# Shaping a nanobody against cytidine deaminase

The surface this nanobody covers lies on a helix near the N-terminus of an Actinomycetota cytidine deaminase. Small hydrophobic side chains form its middle, with charged ones at either end and a strand alongside.

Target sequence: MSIDWEALRVAAREAMTHAYAPYSKFPVGAAALVDDGRIVTGCNVENASYGLGLCAECGLVSALHASGGGRLVAFTCVDGHGELLMPCGRCRQLLFEHGGRDLLVETPDGPMRMDGFLPFAFGPDDLSR

Starting nanobody: EVQLVESGGGLVQPGGSLRLSCAASGFTFSEAIMAWFRQAPGKEREFVAESKRGREPIYGASVVGRFTMSRDDSKNTVYLQMNSLRAEDTAVYYCAAYAEPVPGAYQLYWGQGTLVTVSS

Predicted complex (target, then binder):
């Protein structure tokens, strides 16, 4: 039941080395533990048209479903120096959809629940009203 | 079975140097990410360095510029050259391997550790 945060960090740094970030020079890698024990990863992929860039979390969620679906239970994200990054607001909503309130996100102060990042989040239950 | 055996730890004076080795078996070494971590008493385990074949190593901020990681794929061995050692480098140093003995299920495997003491 314990989460191997070091293994997630290794996976995130590896993903970061594959990033396509020629414009910002700011590569990002992300890794998450799935509820079935898989580790899924993603890296940012920039575009010359800045509105079309893909964050690492986009690729991660796509990989989750391409490899069989499931729920995210732990998430970490690193920059080009291997240092922790907090997900941006859009990506917090994306992670919330696939991990919910209980998803643990690694922070410099230790793991934090997703509902600490996105309190009162809009979610699937709101659509079923 | 994955085995990682560290050696080369010991007592060294501040400013000195030490070289650690880690011999690996039980997985495809050339495809693994090999790493060094350390844990000082009462502290969380800290990332030190990692190496993957075909790219430059990645180092933790506290050791960059002082430590150098290398690998010898012919001997399934990684090394950590530690220079300009400081008292805060005192720790048990662990070799680790991020490997996939079961396809699709990467895990981090750990050695037993070797103690490095930096003291006058």
């Amino acid at each position: 039941m314990s989460i191997d945060w070091e293994a997630l960090r290794v996976a995130a740094r590896e993903a970061m080395t594959h990033a396509y970030a020629p414009y910002s020079k700011f590569p990002v890698g992300a890794a998450a533990l799935v509820d079935d024990g898989r580790i899924v990863t993603g890296c940012n992929v920039e575009n010359a048209s800045y509105g079309l860039g893909l964050c690492a979390e986009c690729g991660l969620v796509s990989a989750l479903h391409a490899s069989g679906g499931g729920r995210l239970v732990a998430f970490t994200c690193v920059d080009g120096h291997g240092e922790l990054l907090m997900p941006c607001g859009r990506c917090r909503q994306l992670l919330f959809e696939h991990g919910g309130r209980d998803l643990l996100v690694e922070t410099p102060d230790g793991p934090m629940r997703m509902d600490g990042f996105l309190p009162f989040a809009f979610g699937p239950d709101d659509l079923s009203r | 079975e994955v085995q990682l055996v560290e050696s080369g730890g010991g007592l060294v004076q501040p400013g000195g140097s030490l070289r650690l080795s880690c011999a690996a078996s039980g997985f495809t070494f050339s495809e693994a990410i090999m790493a060094w971590f350390r844990q000082a008493p009462g502290k969380e385990r800290e990332f030190v360095a990692e190496s993957k074949r075909g790219r430059e190593p990645i180092y933790g901020a506290s050791v960059v510029g002082r430590f150098t990681m290398s690998r010898d794929d012919s001997k399934n061995t990684v090394y950590l050259q530690m220079n300009s050692l400081r008292a805060e480098d005192t720790a048990v140093y662990y070799c680790a391997a991020y490997a996939e003995p079961v396809p699709g299920a990467y895990q981090l495997y750990w050695g037993q550790g070797t103690l490095v003491t930096v003291s006058s």

Every structure and binding outcome here is computed, reflecting how a prediction model judges the interface, and none is measured. Numbering runs sequentially along each chain, without an antibody scheme.

At the start, the binder's I33, Y98 and L108 cover the target's hydrophobic A7, V10 and A11 between them. Binder E50 forms a salt bridge with target R13, while binder K52 and R55 pair with target E14. Framework residues F37 and W110 rest against target E6, and F47 against R13.

## 1. K52P, Y98I, L108K

The calculation strongly disfavors K52P, Y98I and L108K together. With no reliable pose, only the old contacts offer clues. Proline cannot keep the binder's salt bridge to target E14, isoleucine removes the ring over V10 and A11, and lysine brings charge to a spot beside A7. The starting design stays.

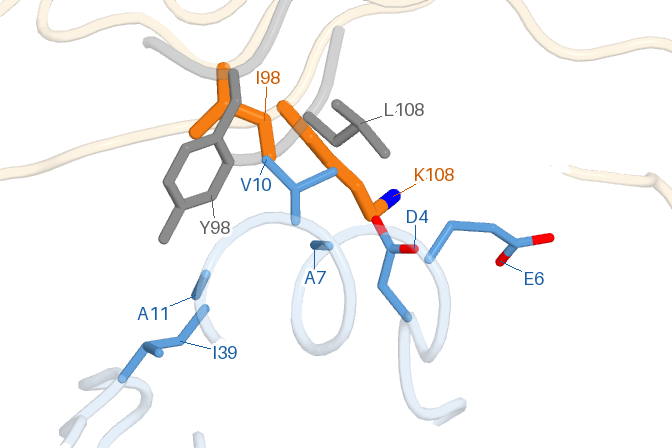
Y98I and L108K laid onto the earlier pose near target E6, A7, V10 and A11, with old side chains gray, new ones orange and target residues blue. In every panel, a dashed line is a polar contact in that particular model; the discussion ignores those that don't recur across predictions.

## 2. E50P, Y106K, L108M

E50P, Y106K and L108M are heavily disfavored as a set, and the binder finds no dependable placement. Its Y106 only grazes target I39 beforehand, and methionine keeps position 108 hydrophobic. That makes E50P a plausible culprit, since it removes the charge paired with target R13 and constrains the backbone.

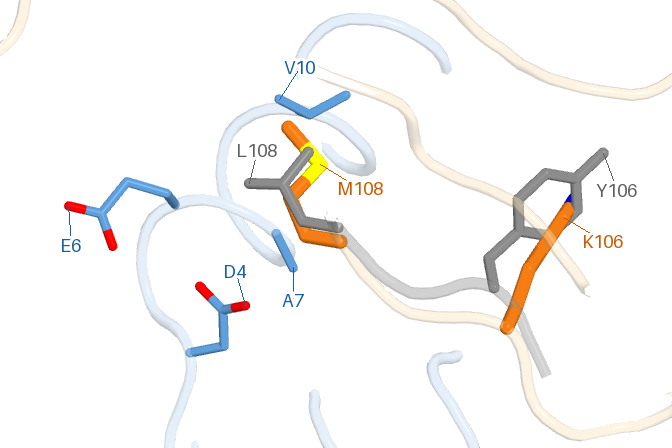
L108M and Y106K near target D4, E6, A7 and V10.

## 3. K52P, R55K, L108R

With K52P, R55K and L108R, the candidate is strongly disfavored. The model cannot dock it convincingly. Both binder partners of target E14 change, one losing its charge and the other some reach. Arginine at 108 might seem to complement target E6, but any such benefit fails to rescue this combination.

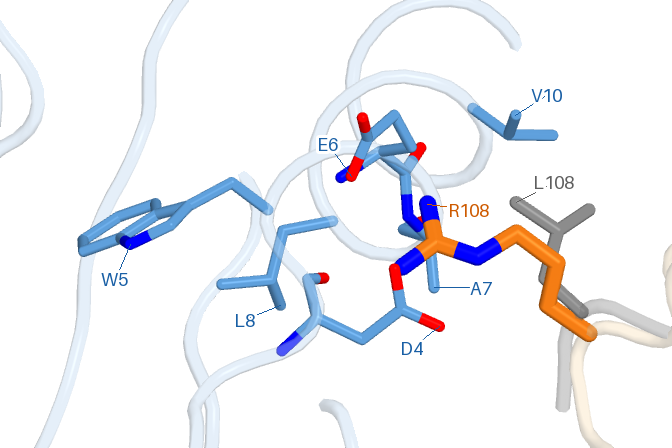
L108R laid onto the earlier pose near target D4, E6, A7 and V10.

## 4. Y98F, A99I, A105V

The calculation plainly favors Y98F, A99I and A105V, making this the best design so far. Without its hydroxyl, the binder's ring at 98 keeps target V10 and A11 and adds A7, a sensible match for a nonpolar patch. V105 reaches target G37, while I99, like the alanine before it, makes no lasting contact.

The binder's CDR3 loop also engages the strand: G104 forms a backbone hydrogen bond with target I39, and Y106 leans on that residue. The gain cannot be assigned to one replacement, and all three carry forward.

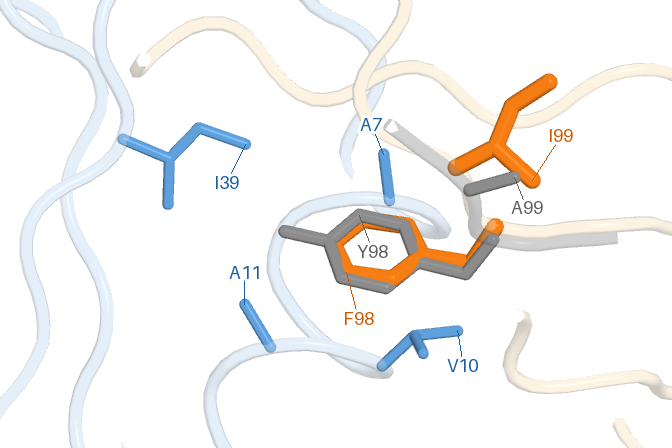
Y98F and A99I with target A7, V10, A11 and I39.

## 5. Y106D, L108N

Y106D with L108N is sharply disfavored and yields no trustworthy pose. In the best design so far, binder Y106 covers target I39, and L108 lies against E6, A7 and V10. Small polar side chains probably make poor substitutes on this largely hydrophobic surface.

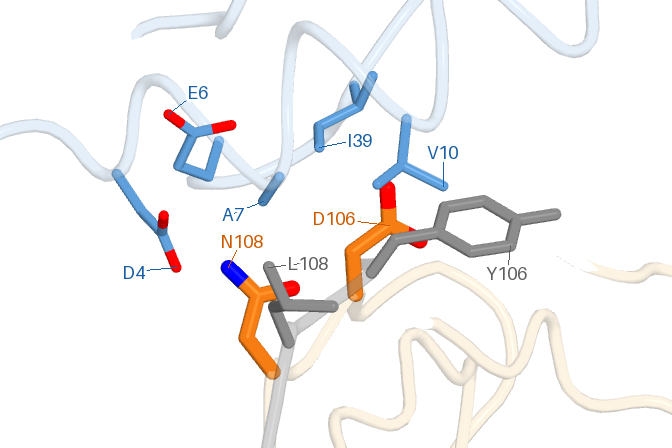
L108N and Y106D laid onto the earlier pose near target E6, A7, V10 and I39.

## 6. R55Y, V102Q

R55Y and V102Q are clearly favored by the calculation, and both join the best design so far. Position 55 gives up its salt bridge to target E14 and its contact with T17, leaving tyrosine without a steady partner. Q102 reaches target S67, a polar neighbor suited to glutamine.

The pose shifts too. Binder F47 moves from target R13 to E6 and V10, F37 gains A7, and I33 leaves V10. In this arrangement, binder G104 hydrogen-bonds to target T41, the Y106 backbone pairs with I39, and V105 nestles among R38, V40 and S67. The benefit may come from this overall fit.

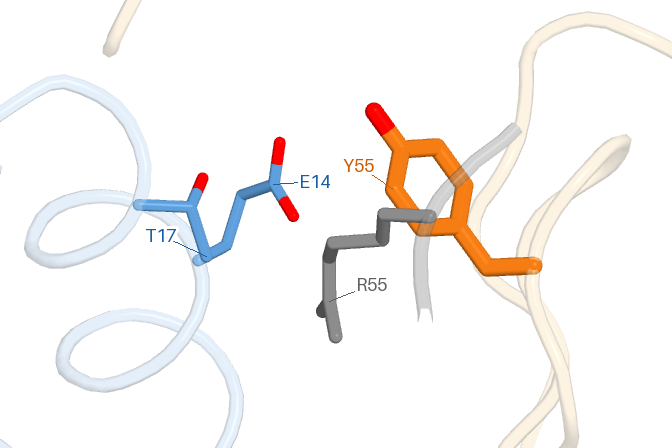
R55Y with target E14 and T17.

## 7. I58Y, F98L, G104T

The combination of I58Y, F98L and G104T is strongly disfavored. Binder Y58 makes fuller contact with target R13, and T104 preserves the hydrogen bonds to T41. However, L98 holds V10 without A7, and L108 moves from I39 to A7. Looser packing between helix and strand may contribute, though these modest changes hardly explain so large a drop.

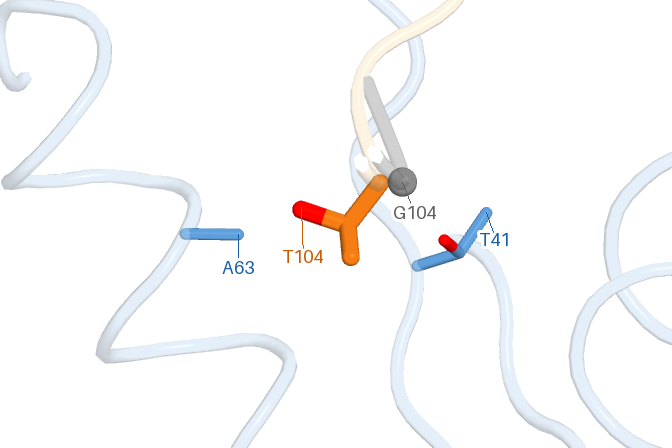
G104T with target T41 and A63.

## 8. Q102V, V105A

Restoring two starting residues through Q102V and V105A is heavily disfavored. Binder V102 still touches target S67, but A105 loses R38 and only brushes I39, V40 and S67. Alanine seems too small for the space valine fills, although losing glutamine's polar group could also matter.

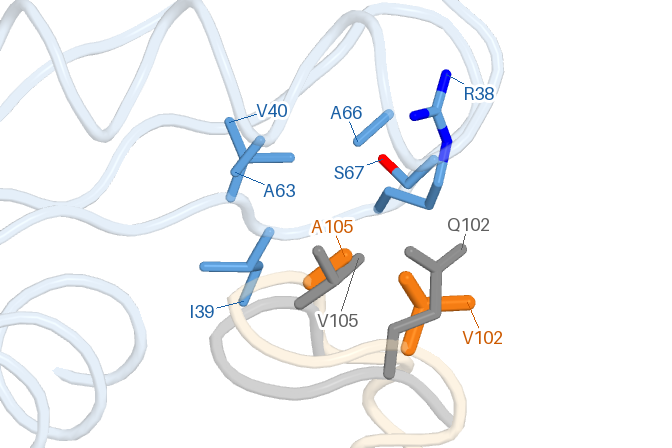
V105A and Q102V with target R38, I39, V40 and S67.

## 9. F98L, Y106R, L108I

The calculation comes down hard against F98L, Y106R and L108I. Binder R106 gains a salt bridge to target E14 and a hydrogen bond to T41, but L98 slides off A7 toward A11 and E14, and I108 scarcely reaches I39. Binder Q102 loses target S67, V105 loses R38, and E100 approaches the like-charged E14. The new polar bonds apparently cannot offset these costs.

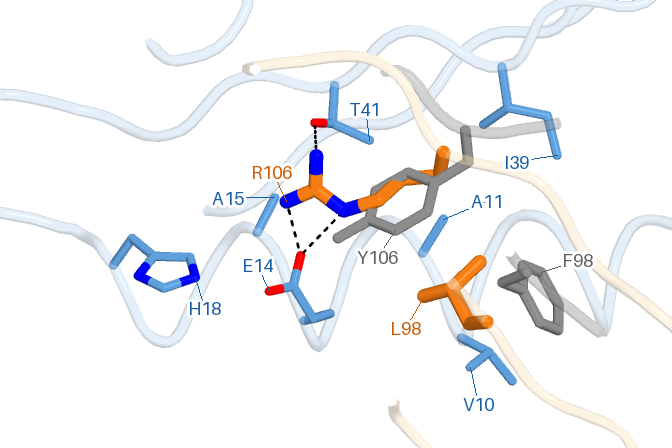
Y106R and F98L with target V10, A11, E14, I39 and T41.

## 10. E50Y, I58F, F98I

This candidate, carrying E50Y, I58F and F98I, is strongly disfavored. The binder's new rings both lie against target R13, but a hydrogen bond from Y50 takes the place of the salt bridge. Meanwhile, I98 loses target A7 and L108 loses I39. Either the missing charge or the thinner hydrophobic cover could be responsible.

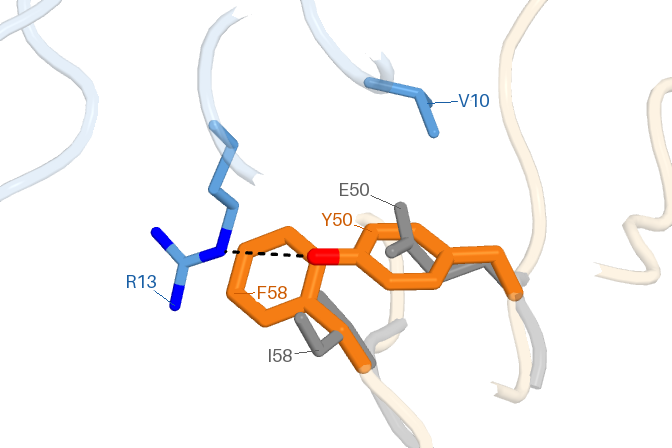
E50Y and I58F with target V10 and R13.

## 11. I33H, E50Q, I58K

I33H, E50Q and I58K are plainly disfavored. Binder H33 no longer rests on target E14, and neutral Q50 gives up the R13 salt bridge while barely reaching V10. K58 just skims T17, and Y106 picks up A11. The result fits a preference for an acid opposite R13, without isolating it.

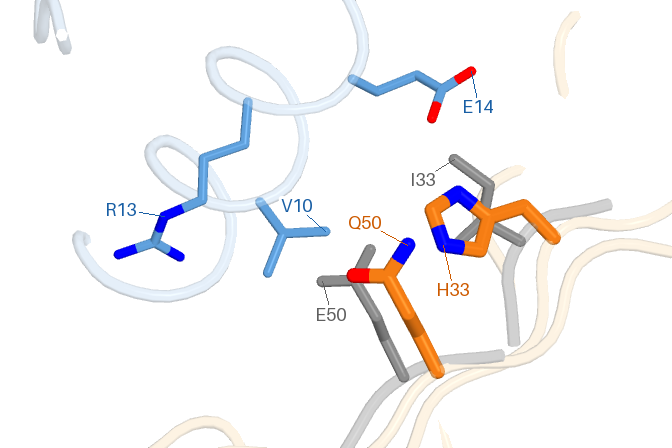
E50Q and I33H with target V10, R13 and E14.

## 12. F98L, G104P, Y106R

The calculation clearly disfavors F98L, G104P and Y106R. Binder L98 covers target A7, V10 and A11, so lost reach is an unlikely explanation here. P104, which has no backbone NH, loses the hydrogen bonds to T41 and sits against R38. The backbone at 106 switches from target I39 to G37, and the pose shifts, returning F47 to R13. The altered strand pairing may be the cost.

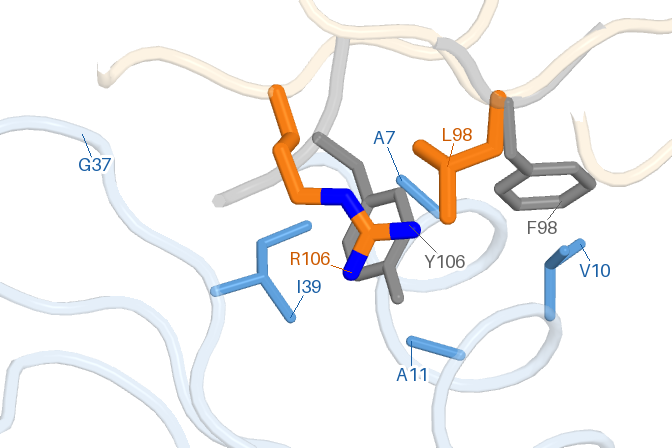
Y106R and F98L near target A7, V10, A11, G37 and I39, with the old binder laid onto the new pose.

## 13. E50F, G104D, Y106N

Together, E50F, G104D and Y106N are strongly disfavored, leaving no credible pose. Phenylalanine cannot form the salt bridge to target R13. The other replacements alter the binder residues that pair with the strand, sacrificing glycine's flexibility and the ring that lies on target T41.

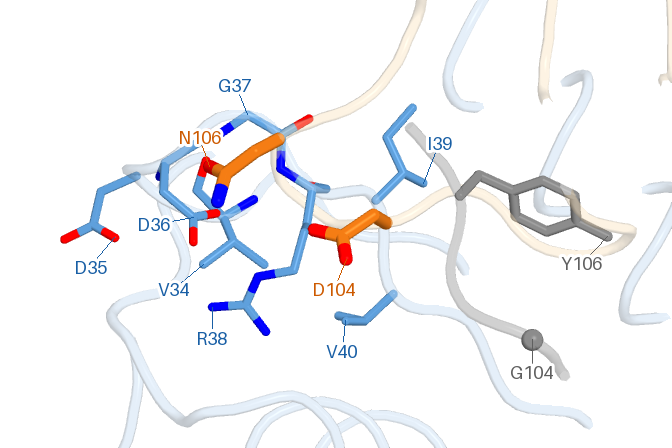
Y106N and G104D laid onto the earlier pose near target D36, G37, R38, I39 and V40.

## 14. F98Y, I99P, V105A

F98Y, I99P and V105A are disfavored by a wide margin, and the binder's placement becomes uncertain. A hydroxyl returns to the ring facing target A7 and V10, and position 105 loses the bulk that meets R38 and V40. Binder I99 has no steady target contact, but proline there could distort CDR3.

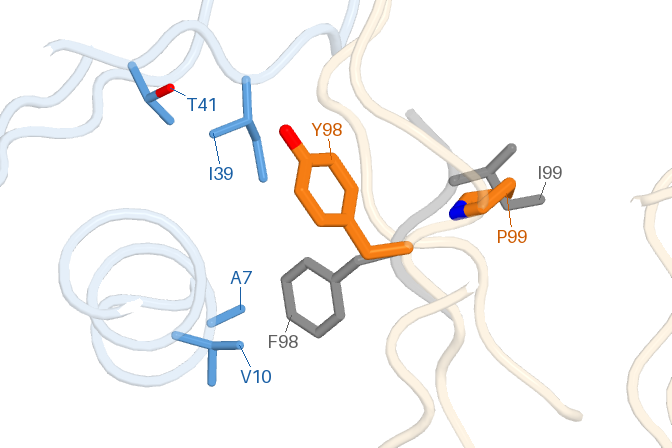
F98Y and I99P laid onto the earlier pose near target A7, V10, I39 and T41.

## 15. I99A, V105A

The calculation strongly disfavors I99A with V105A. Position 99 stays clear of the target either way. Binder A105 again loses target R38 and only grazes its other neighbors, while G104 loses a hydrogen bond to T41. This supports a packing role for valine, though I99 may help shape the loop.

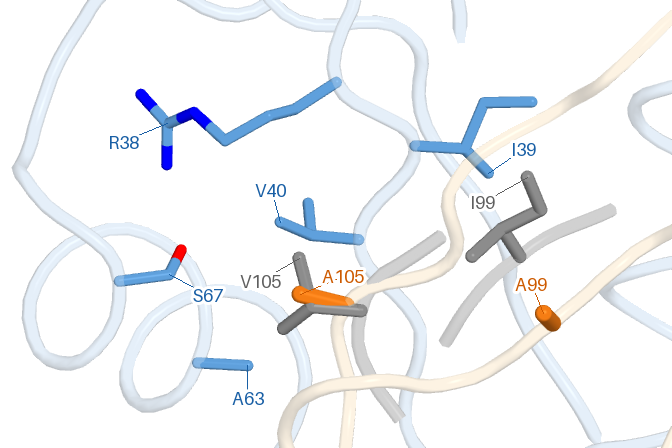
V105A and I99A with target R38, I39, V40 and S67.

## What this target wants

The best design overall is candidate 6, carrying R55Y, Y98F, A99I, V102Q and A105V. Its modelled interface is confident, and the calculation favors it greatly over the start.

Final sequence: EVQLVESGGGLVQPGGSLRLSCAASGFTFSEAIMAWFRQAPGKEREFVAESKRGYEPIYGASVVGRFTMSRDDSKNTVYLQMNSLRAEDTAVYYCAAFIEPQPGVYQLYWGQGTLVTVSS

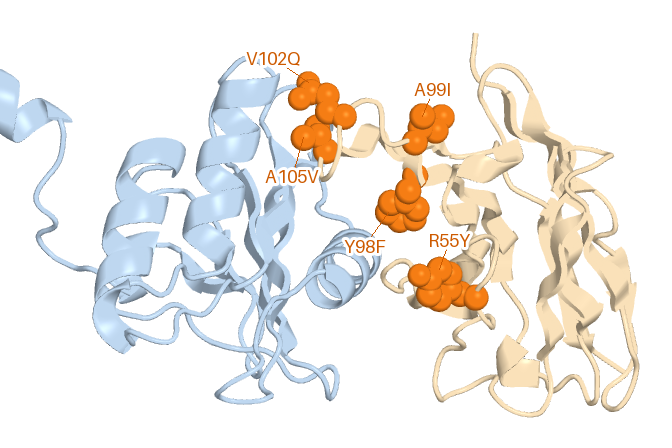
The final complex, with the target pale blue, the binder pale orange and side chains that differ from the start as orange spheres.

The predictions favor a binder that spans both helix and strand. On the helix, that means nonpolar rings at binder positions 37, 47 and 98 over target E6, A7 and V10. Complementary charges flank them: binder E50 for target R13, K52 for E14 (with I33 alongside), and R45 for D4 (with W110).

Along the strand, they favor backbone pairing from binder G104 and Y106 to target T41 and I39. Valine at 105 fills the space by R38 and V40, leucine at 108 covers I39, and glutamine at 102 meets S67.

Since replacements always come in groups, individual preferences remain inferences. The predictions argue against removing the acid at 50 or the ring at 98, shrinking 105, making 108 polar, and putting proline at these interface positions. An extra salt bridge is not expected to help if the surrounding fit suffers.